# Interface chemistry of a nanobody against a DUF7683 domain-containing protein

## The site and the starting nanobody

The target was a DUF7683 domain-containing protein from *Chryseobacterium*. The surface considered here posed a mixed chemical problem: strands that alternated acidic, polar and greasy side chains lay beside loops crowded with aspartate and dotted with aromatic rings. A binder had to cope with concentrated negative charge while also finding hydrophobic footholds. The structures, and the verdicts on binding drawn from them, were all computed; nothing was measured.

Target sequence: MKIVRVIEEFRKEDDYLVKEYILNIDPEKILATLDDLILSDDDYPDEIYDSYFLSKSQLKKLVPFMTEGINPNMDKFIYQLSCYEDNG

Starting nanobody sequence: QVQLQESGGGLEQPGGSLRLSCATSGVLSNIRVLGWYRQAPGKQRELVATFFTTSDANYADFVEGRFTISRDNAKNTVYLQMNGLRPEDTAVYYCHALSRERLMRYNEDYWGQGTQVTVSS

Residues were numbered sequentially along each chain. On the target, the strands contributed Ile3, Glu8, Phe10, Glu20, Ile78, Gln80 and Ser82 to Glu85, and the loops contributed Lys12 to Asp15, Leu17, Ser40, Asp42, Asp43 and Tyr49 to Phe53. Modelling gave no dependable placement of the starting nanobody, which served as the first parent sequence.

## CDR3 at position 100

The variant with Arg100→Thr was predicted to be a weaker hit than the parent sequence, which was therefore kept. Arg100 sat in the binder's CDR3. Neither the parent nor the variant gave a reliable pose, so the contacts could not explain the result. The substitution did remove a positive charge and much of the side chain's length, which may have mattered beside so acidic a target.

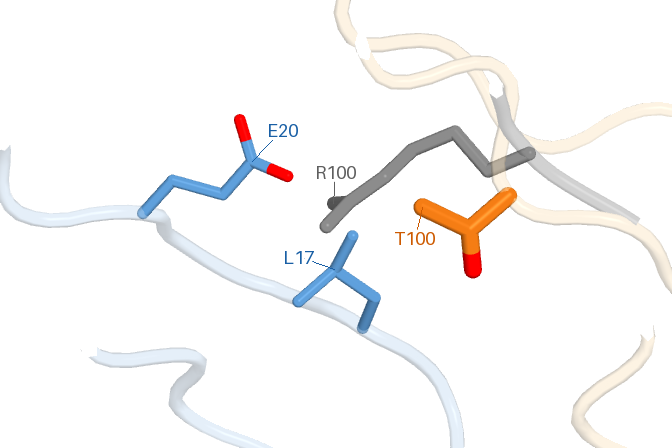
Arg100→Thr is shown in close-up near target residues Leu17 and Glu20, with the old binder laid onto the new pose, the old side chain in gray, the new one in orange and the target in blue. In every panel, a dashed line is a polar contact in that particular model; the description keeps to bonds found in a majority of the models.

At the same position, Arg100→Lys was predicted to make the nanobody bind the target better, and this variant became the parent sequence. A credible pose now appeared, in which the Lys100 side chain hydrogen-bonded to the backbone of target Cys83. Lysine kept the positive charge that threonine had lacked; why it outranked arginine could not be read from contacts, since the arginine version had no trustworthy pose.

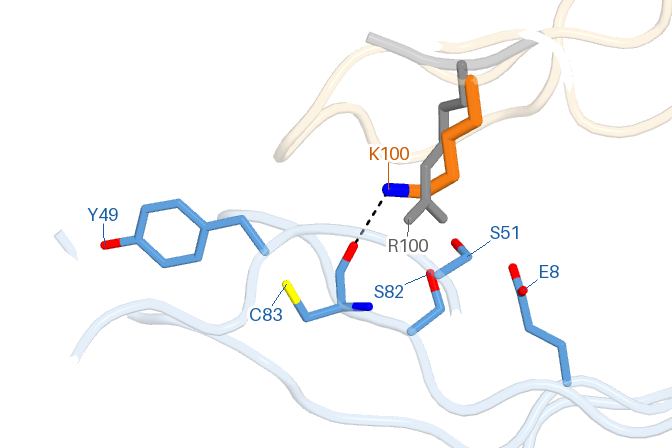
Arg100→Lys is shown in close-up with target residues Glu8, Tyr49, Ser51, Ser82 and Cys83.

## From the Glu85 strand to the aspartate loops

Leu103→Trp, also in CDR3, was evaluated next, and the predicted effect on binding was strongly unfavorable; the parent sequence stood. Leu103 had packed against target Tyr49 while its backbone paired by hydrogen bonding with the backbone of target Glu85. With tryptophan, the confident pose was lost. The much larger side chain was probably too bulky for a place that leucine had filled.

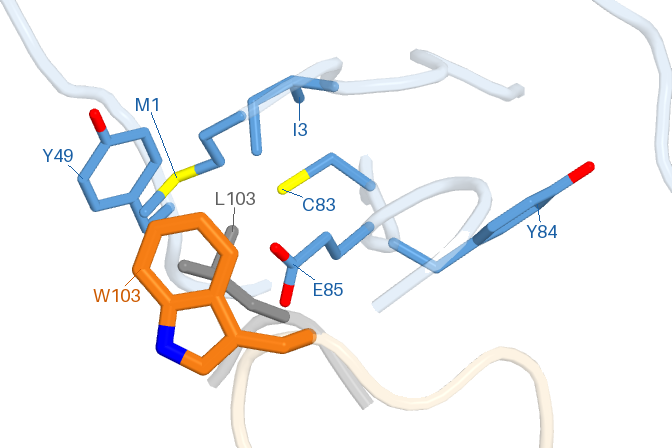
Leu103→Trp is shown in close-up with target residues Met1, Ile3, Tyr49, Cys83, Tyr84 and Glu85.

The nanobody was then changed by Phe52→Val in CDR2, and the predicted consequence was impaired binding, so the parent sequence was retained. Phe52 had packed on target Asp15, Phe53 and Ile78; Val52 kept only the contact with Asp15. Lys100 gained a hydrogen bond to target Ser82, but this evidently did not compensate. The likely reason was lost hydrophobic contact, as valine is smaller and has no aromatic ring.

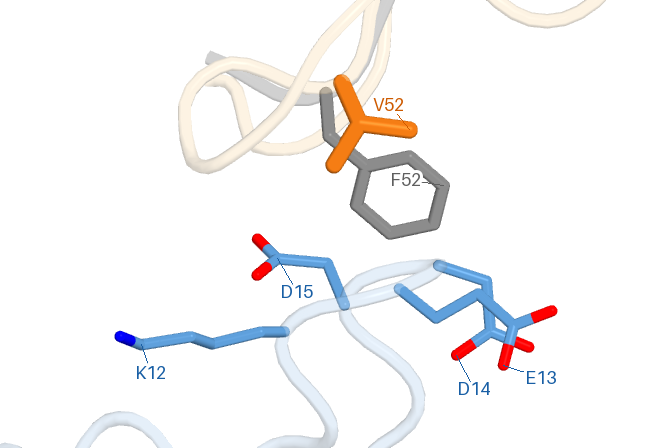
Phe52→Val is shown in close-up with target residues Lys12, Glu13, Asp14 and Asp15, the old binder being laid onto the new pose.

With Arg102→Asn + Met104→Val made together in CDR3, the predicted interaction was severely undermined, and the parent sequence was kept. Arg102 had formed salt bridges with target Asp42 and Asp50, hydrogen-bonded to the backbone of Asp42, and packed on Asp42, Asp43 and Tyr49. Met104 had only grazed Cys83 and Tyr84. Neither new residue had a dependable contact, because the pose itself dissolved. Loss of arginine's charge among the aspartates was a plausible cause, though the pair could not be separated.

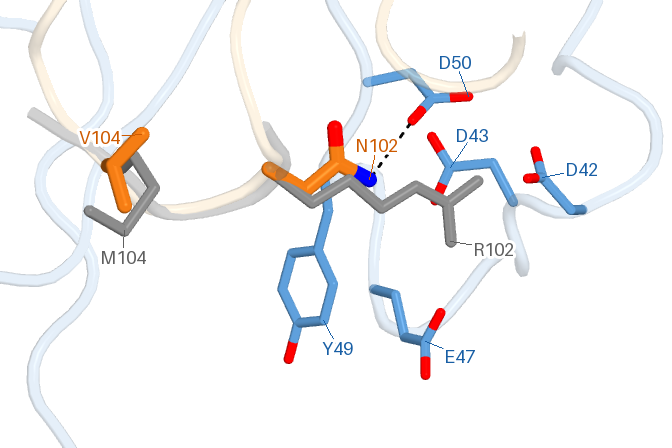
Arg102→Asn + Met104→Val is shown in close-up with target residues Asp42, Asp43, Glu47, Tyr49 and Asp50.

## Position 107 and the CDR2 loop

Ser29→Gly + Asn107→Tyr, in CDR1 and CDR3 respectively, left the nanobody a stronger binder by prediction, and the pair was carried into the parent sequence. Position 29 had no lasting target contact before or after. Asn107 had lightly brushed target Phe10 and Leu17, whereas Tyr107 hydrogen-bonded to Glu8 and Gln80 and packed on Glu8, Phe10 and Leu17. The pose also moved: Arg32 exchanged a salt bridge with Glu8 for one with Asp15, Phe52 traded packing on Phe53 for packing on Asp14, the Thr53 backbone hydrogen-bonded to Asp15, and Val33 left Asp15. Tyrosine's combination of ring and hydroxyl suited this mixed patch, but the gain belonged to the pair.

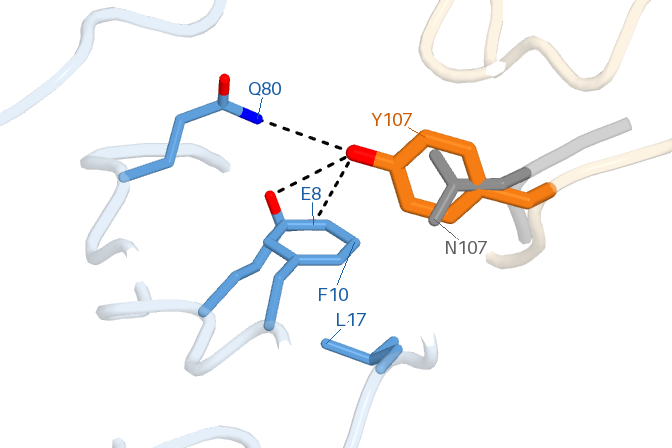
Asn107→Tyr is shown in close-up with target residues Glu8, Phe10, Leu17 and Gln80.

The variant with Thr53→Gly in CDR2 was predicted to be a stronger hit than the parent sequence, which it replaced. Thr53 had hydrogen-bonded to target Asp15 through both backbone and side chain and had packed on Phe53; Gly53 merely skimmed Phe53. Elsewhere the pose shifted. Arg32 gave up its salt bridge with Asp15, its hydrogen bond to Gln80 and its packing on Phe10, but gained a salt bridge with Asp50. The framework residue Tyr37 gained hydrogen bonds to Asp15 and to the backbone of Asp14. Glycine's small size may have permitted this rearrangement, though the local contacts alone would not have suggested a gain.

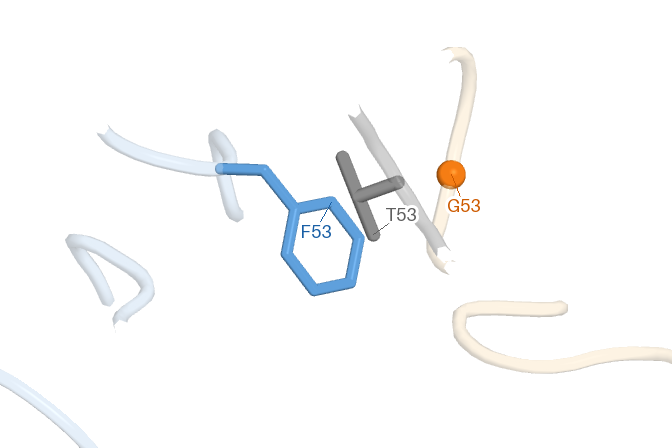
Thr53→Gly is shown in close-up with target residue Phe53, the old binder being laid onto the new pose.

Asp56→Ile + Arg105→Pro, in CDR2 and CDR3, was predicted to make the nanobody bind the target better, and both substitutions entered the parent sequence. Asp56 had made no steady contact, while Ile56 packed on target Phe53. Arg105 had formed a salt bridge with Glu20 and packed on Tyr84; Pro105 kept only the packing. Thr50 also gained a hydrogen bond to Asp15 and packed on it. New hydrophobic contact at position 56 may have outweighed the lost salt bridge, but this variant alone could not apportion the effect.

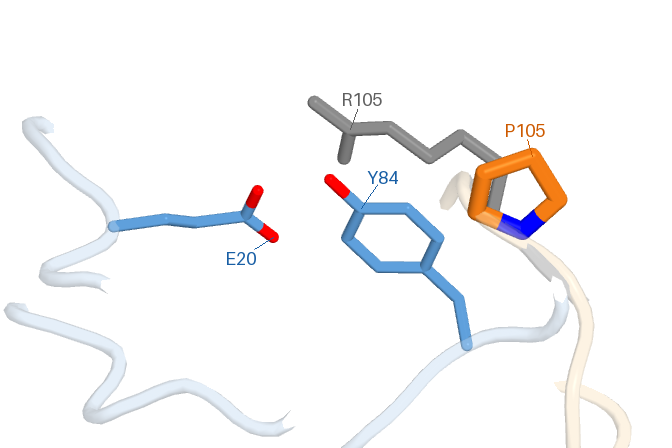
Arg105→Pro is shown in close-up with target residues Glu20 and Tyr84.

## CDR1 and CDR2 around Asp15 and Phe53

Val33→Ile in CDR1 was evaluated for its effect on binding, and the predicted call was neutral; the parent sequence was left unchanged. Val33 had made only marginal contact with target Asp15, whereas Ile33 packed on both Phe10 and Asp15. Arg102 meanwhile lost its packing on Asp42. The slightly larger aliphatic side chain therefore added local contact without a predicted net benefit.

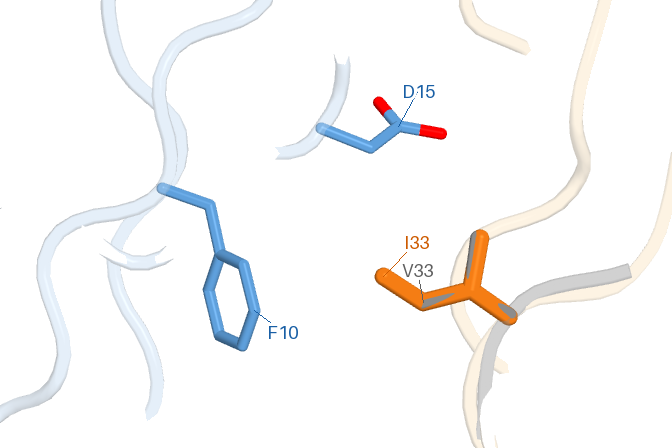
Val33→Ile is shown in close-up with target residues Phe10 and Asp15.

The nanobody was next changed by Ile56→Leu in CDR2, and no net effect on binding was predicted, so isoleucine stayed in the parent sequence. Ile56 had packed on target Phe53; Leu56 did the same and also reached Ile78. The two side chains are similar in size and greasiness, which probably made them interchangeable here.

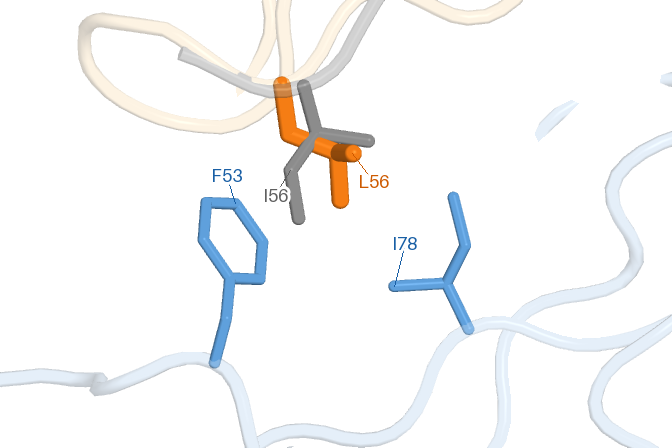
Ile56→Leu is shown in close-up with target residues Phe53 and Ile78.

Once Phe52→Ala + Leu103→Lys had been made, the predicted interaction was drastically weakened, and the parent sequence remained. Phe52 had packed on target Phe10, Asp15, Phe53 and Ile78. Leu103 had packed on Tyr49 and paired backbone to backbone with Glu85. The variant retained no reliable pose. Both substitutions removed hydrophobic surface, a likely contributor, but their separate shares remained unknown.

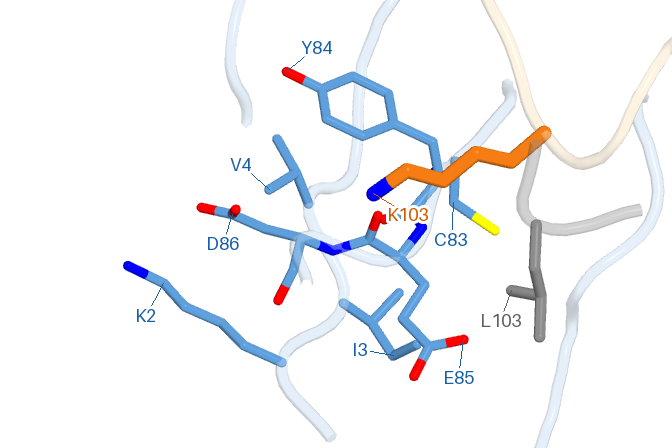
Leu103→Lys is shown in close-up with target residues Lys2, Ile3, Val4, Cys83, Tyr84, Glu85 and Asp86, the variant being laid onto the earlier design's pose.

## CDR3 along Glu8 and Glu20

Tyr107→Leu left the nanobody a far weaker binder by prediction, and the parent sequence kept its tyrosine. Leu107 still packed on target Phe10 and Leu17, but the hydrogen bonds to Glu8 and Gln80 were gone, as was the packing on Glu8. Arg32 gained packing on Ser51, while Arg102 lost packing on Asp50. The missing polar contacts were the probable cause, since leucine cannot hydrogen-bond through its side chain.

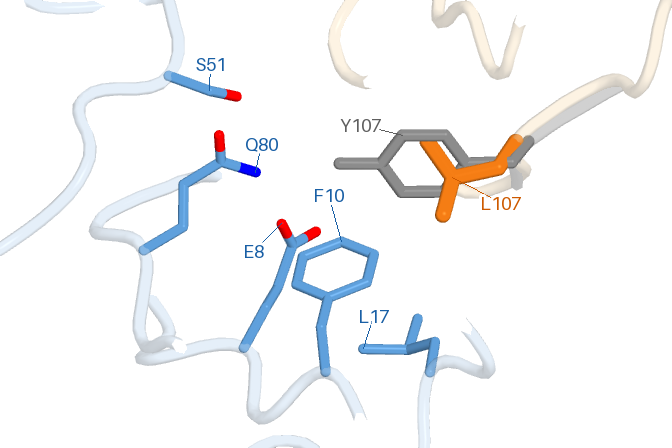
Tyr107→Leu is shown in close-up with target residues Glu8, Phe10, Leu17, Ser51 and Gln80.

The variant with Pro105→Arg was predicted to be a stronger hit than the parent sequence and took its place. Arg105 restored the salt bridge with target Glu20 and kept the packing on Tyr84. Arg32 also packed on Ser51, and Lys100 hydrogen-bonded to Ser82. Opposite charge facing Glu20 offered a simple explanation. The new parent differed from the sequence that preceded Asp56→Ile + Arg105→Pro only by Ile56, so the rankings together credited Asp56→Ile with a predicted gain of its own.

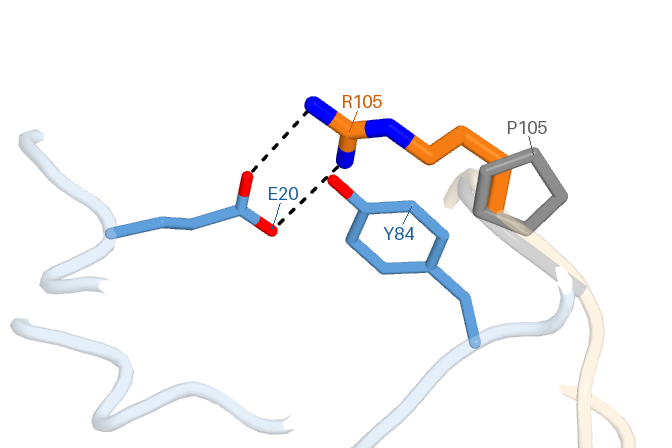
Pro105→Arg is shown in close-up with target residues Glu20 and Tyr84.

Tyr107→Leu was then made in this Arg105 background, and it was predicted to make the nanobody bind the target much worse; tyrosine was again kept. As before, packing on target Phe10 and Leu17 survived while the hydrogen bonds to Glu8 and Gln80 disappeared. Arg32 formed a salt bridge with Glu8, yet the predicted loss was still large. This supported the inference that a purely greasy side chain was insufficient at position 107.

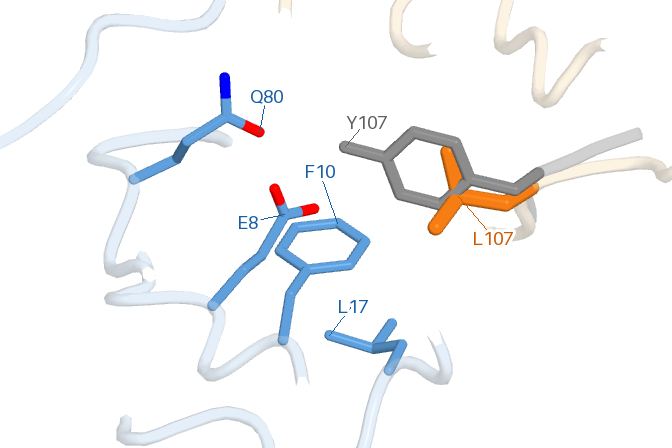
Tyr107→Leu, in the Arg105 background, is shown in close-up with target residues Glu8, Phe10, Leu17 and Gln80.

## The Asp42 to Ser51 loops and the Lys12 turn

Arg32→Asn + Arg102→Phe, in CDR1 and CDR3, was evaluated next, and the predicted effect on binding was unfavorable; the parent sequence was retained. Arg32 had formed a salt bridge with target Asp50, hydrogen-bonded to Gln80 and to the backbone of Ser51, and packed on Ser51. Asn32 made only glancing contact with Ser51, Phe53 and Gln80. Phe102 kept packing on Tyr49 but lost Arg102's salt bridges with Asp42 and Asp50. Lys100 gained a salt bridge with Glu8, and Phe52 lost its packing on Asp15. Removing two positive charges from an acidic region probably hurt, although neither could be blamed individually.

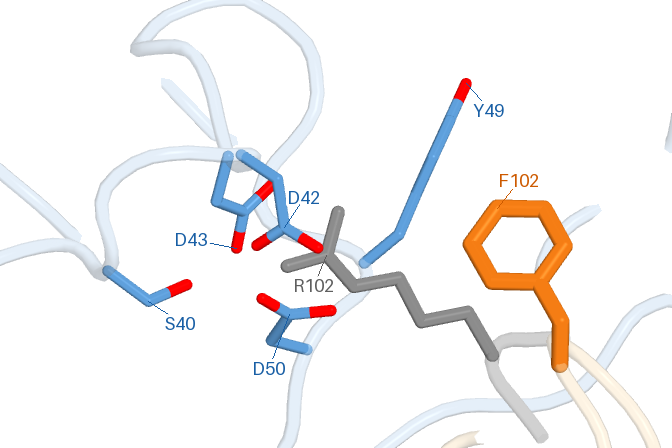
Arg102→Phe is shown in close-up with target residues Ser40, Asp42, Asp43, Tyr49 and Asp50.

The nanobody was changed by Thr50→Arg + Leu103→Val, in CDR2 and CDR3, and the predicted consequence was a large impairment, leaving the parent sequence in place. Thr50 had hydrogen-bonded to and packed on target Asp15, and Leu103 had held its contacts with Tyr49 and Glu85. No trustworthy pose remained. Arginine's charge should have suited Asp15, so its size, or the shortened side chain at 103, may have been at fault; the contacts could not decide.

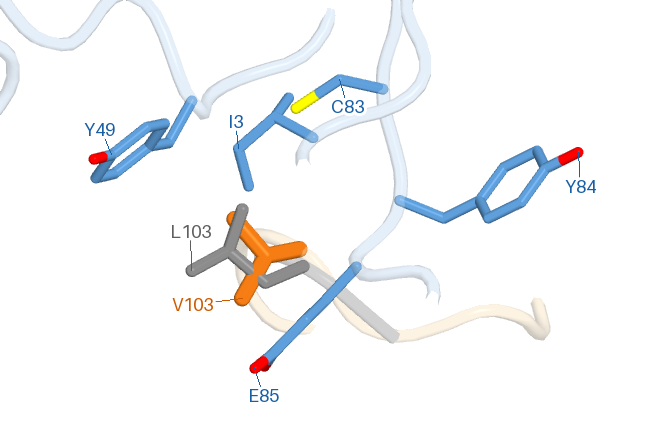
Leu103→Val is shown in close-up with target residues Ile3, Tyr49, Cys83, Tyr84 and Glu85.

With Asn58→Gly + His96→Thr made in CDR2 and CDR3, the predicted interaction was weakened, and the parent sequence stood. Asn58 had hydrogen-bonded to the backbone of target Lys12 and packed on that residue; Gly58 had no lasting contact. His96 had only a faint contact with Asp15, which threonine did not keep. Phe52 gained packing on Lys12, while Ile56 lost its packing on Phe53. Loss of the Asn58 side chain was the more visible change, but the pair was not resolved.

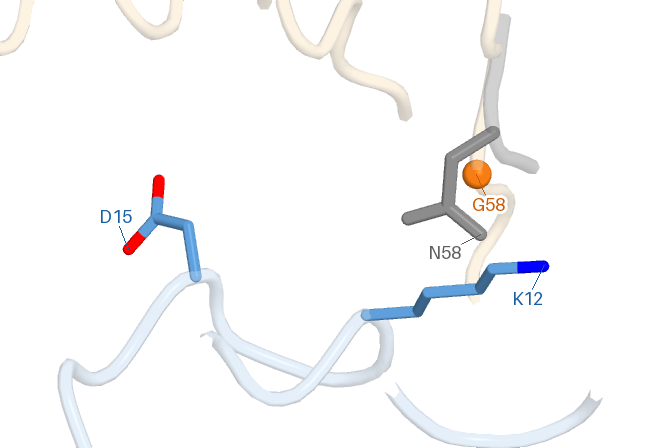
Asn58→Gly is shown in close-up with target residues Lys12 and Asp15.

## The assembled interface

The best-ranked sequence overall was the parent that had stood since Pro105→Arg. It differed from the starting nanobody by Ser29→Gly, Thr53→Gly, Asp56→Ile, Arg100→Lys and Asn107→Tyr, was predicted to bind far better than that start, and had a confident modelled interface.

Final nanobody sequence: QVQLQESGGGLEQPGGSLRLSCATSGVLGNIRVLGWYRQAPGKQRELVATFFGTSIANYADFVEGRFTISRDNAKNTVYLQMNGLRPEDTAVYYCHALSKERLMRYYEDYWGQGTQVTVSS

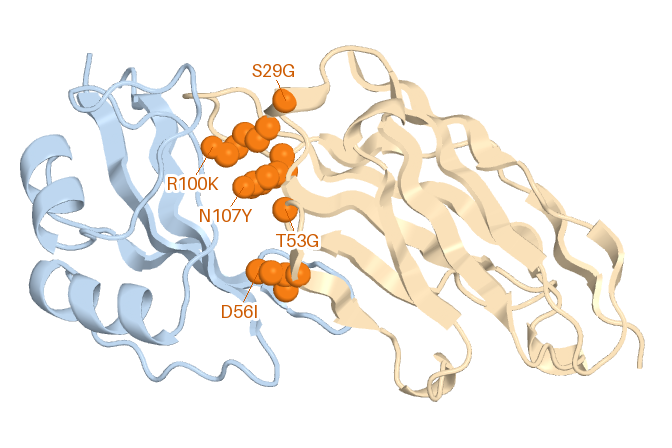
The whole final complex is shown with the target in pale blue, the nanobody in pale orange, and the side chains that differ from the start as orange spheres.

## What this target wants from a binder

The predictions favored positive side chains opposite the acidic residues. Lysine at 100 outranked both arginine and threonine, and arginine at 105 outranked proline, in keeping with its salt bridge to Glu20. Arginines at 32 and 102 supplied salt bridges to Asp50 and Asp42, and variants lacking them ranked worse, though always with a second substitution present.

Position 107 favored an aromatic side chain that could also hydrogen-bond: leucine there was strongly disfavored in two backgrounds, even with its greasy contacts intact. Position 52 favored phenylalanine over valine, and the alanine variant, which also changed Leu103, fared no better. Position 56 favored a medium-sized aliphatic residue against Phe53, with isoleucine and leucine equivalent, and position 33 tolerated valine or isoleucine alike.

Leucine at 103 appeared finely fitted. Tryptophan alone was strongly disfavored, and lysine and valine both failed in company with other substitutions. Glycine was favored at 53, but not evidently at 58, where asparagine reached Lys12; that result was shared with His96→Thr. On these predictions, the changes to avoid were stripping charge from the aspartate-facing arginines, trading Tyr107 for a purely hydrophobic residue, and altering the bulk of Leu103.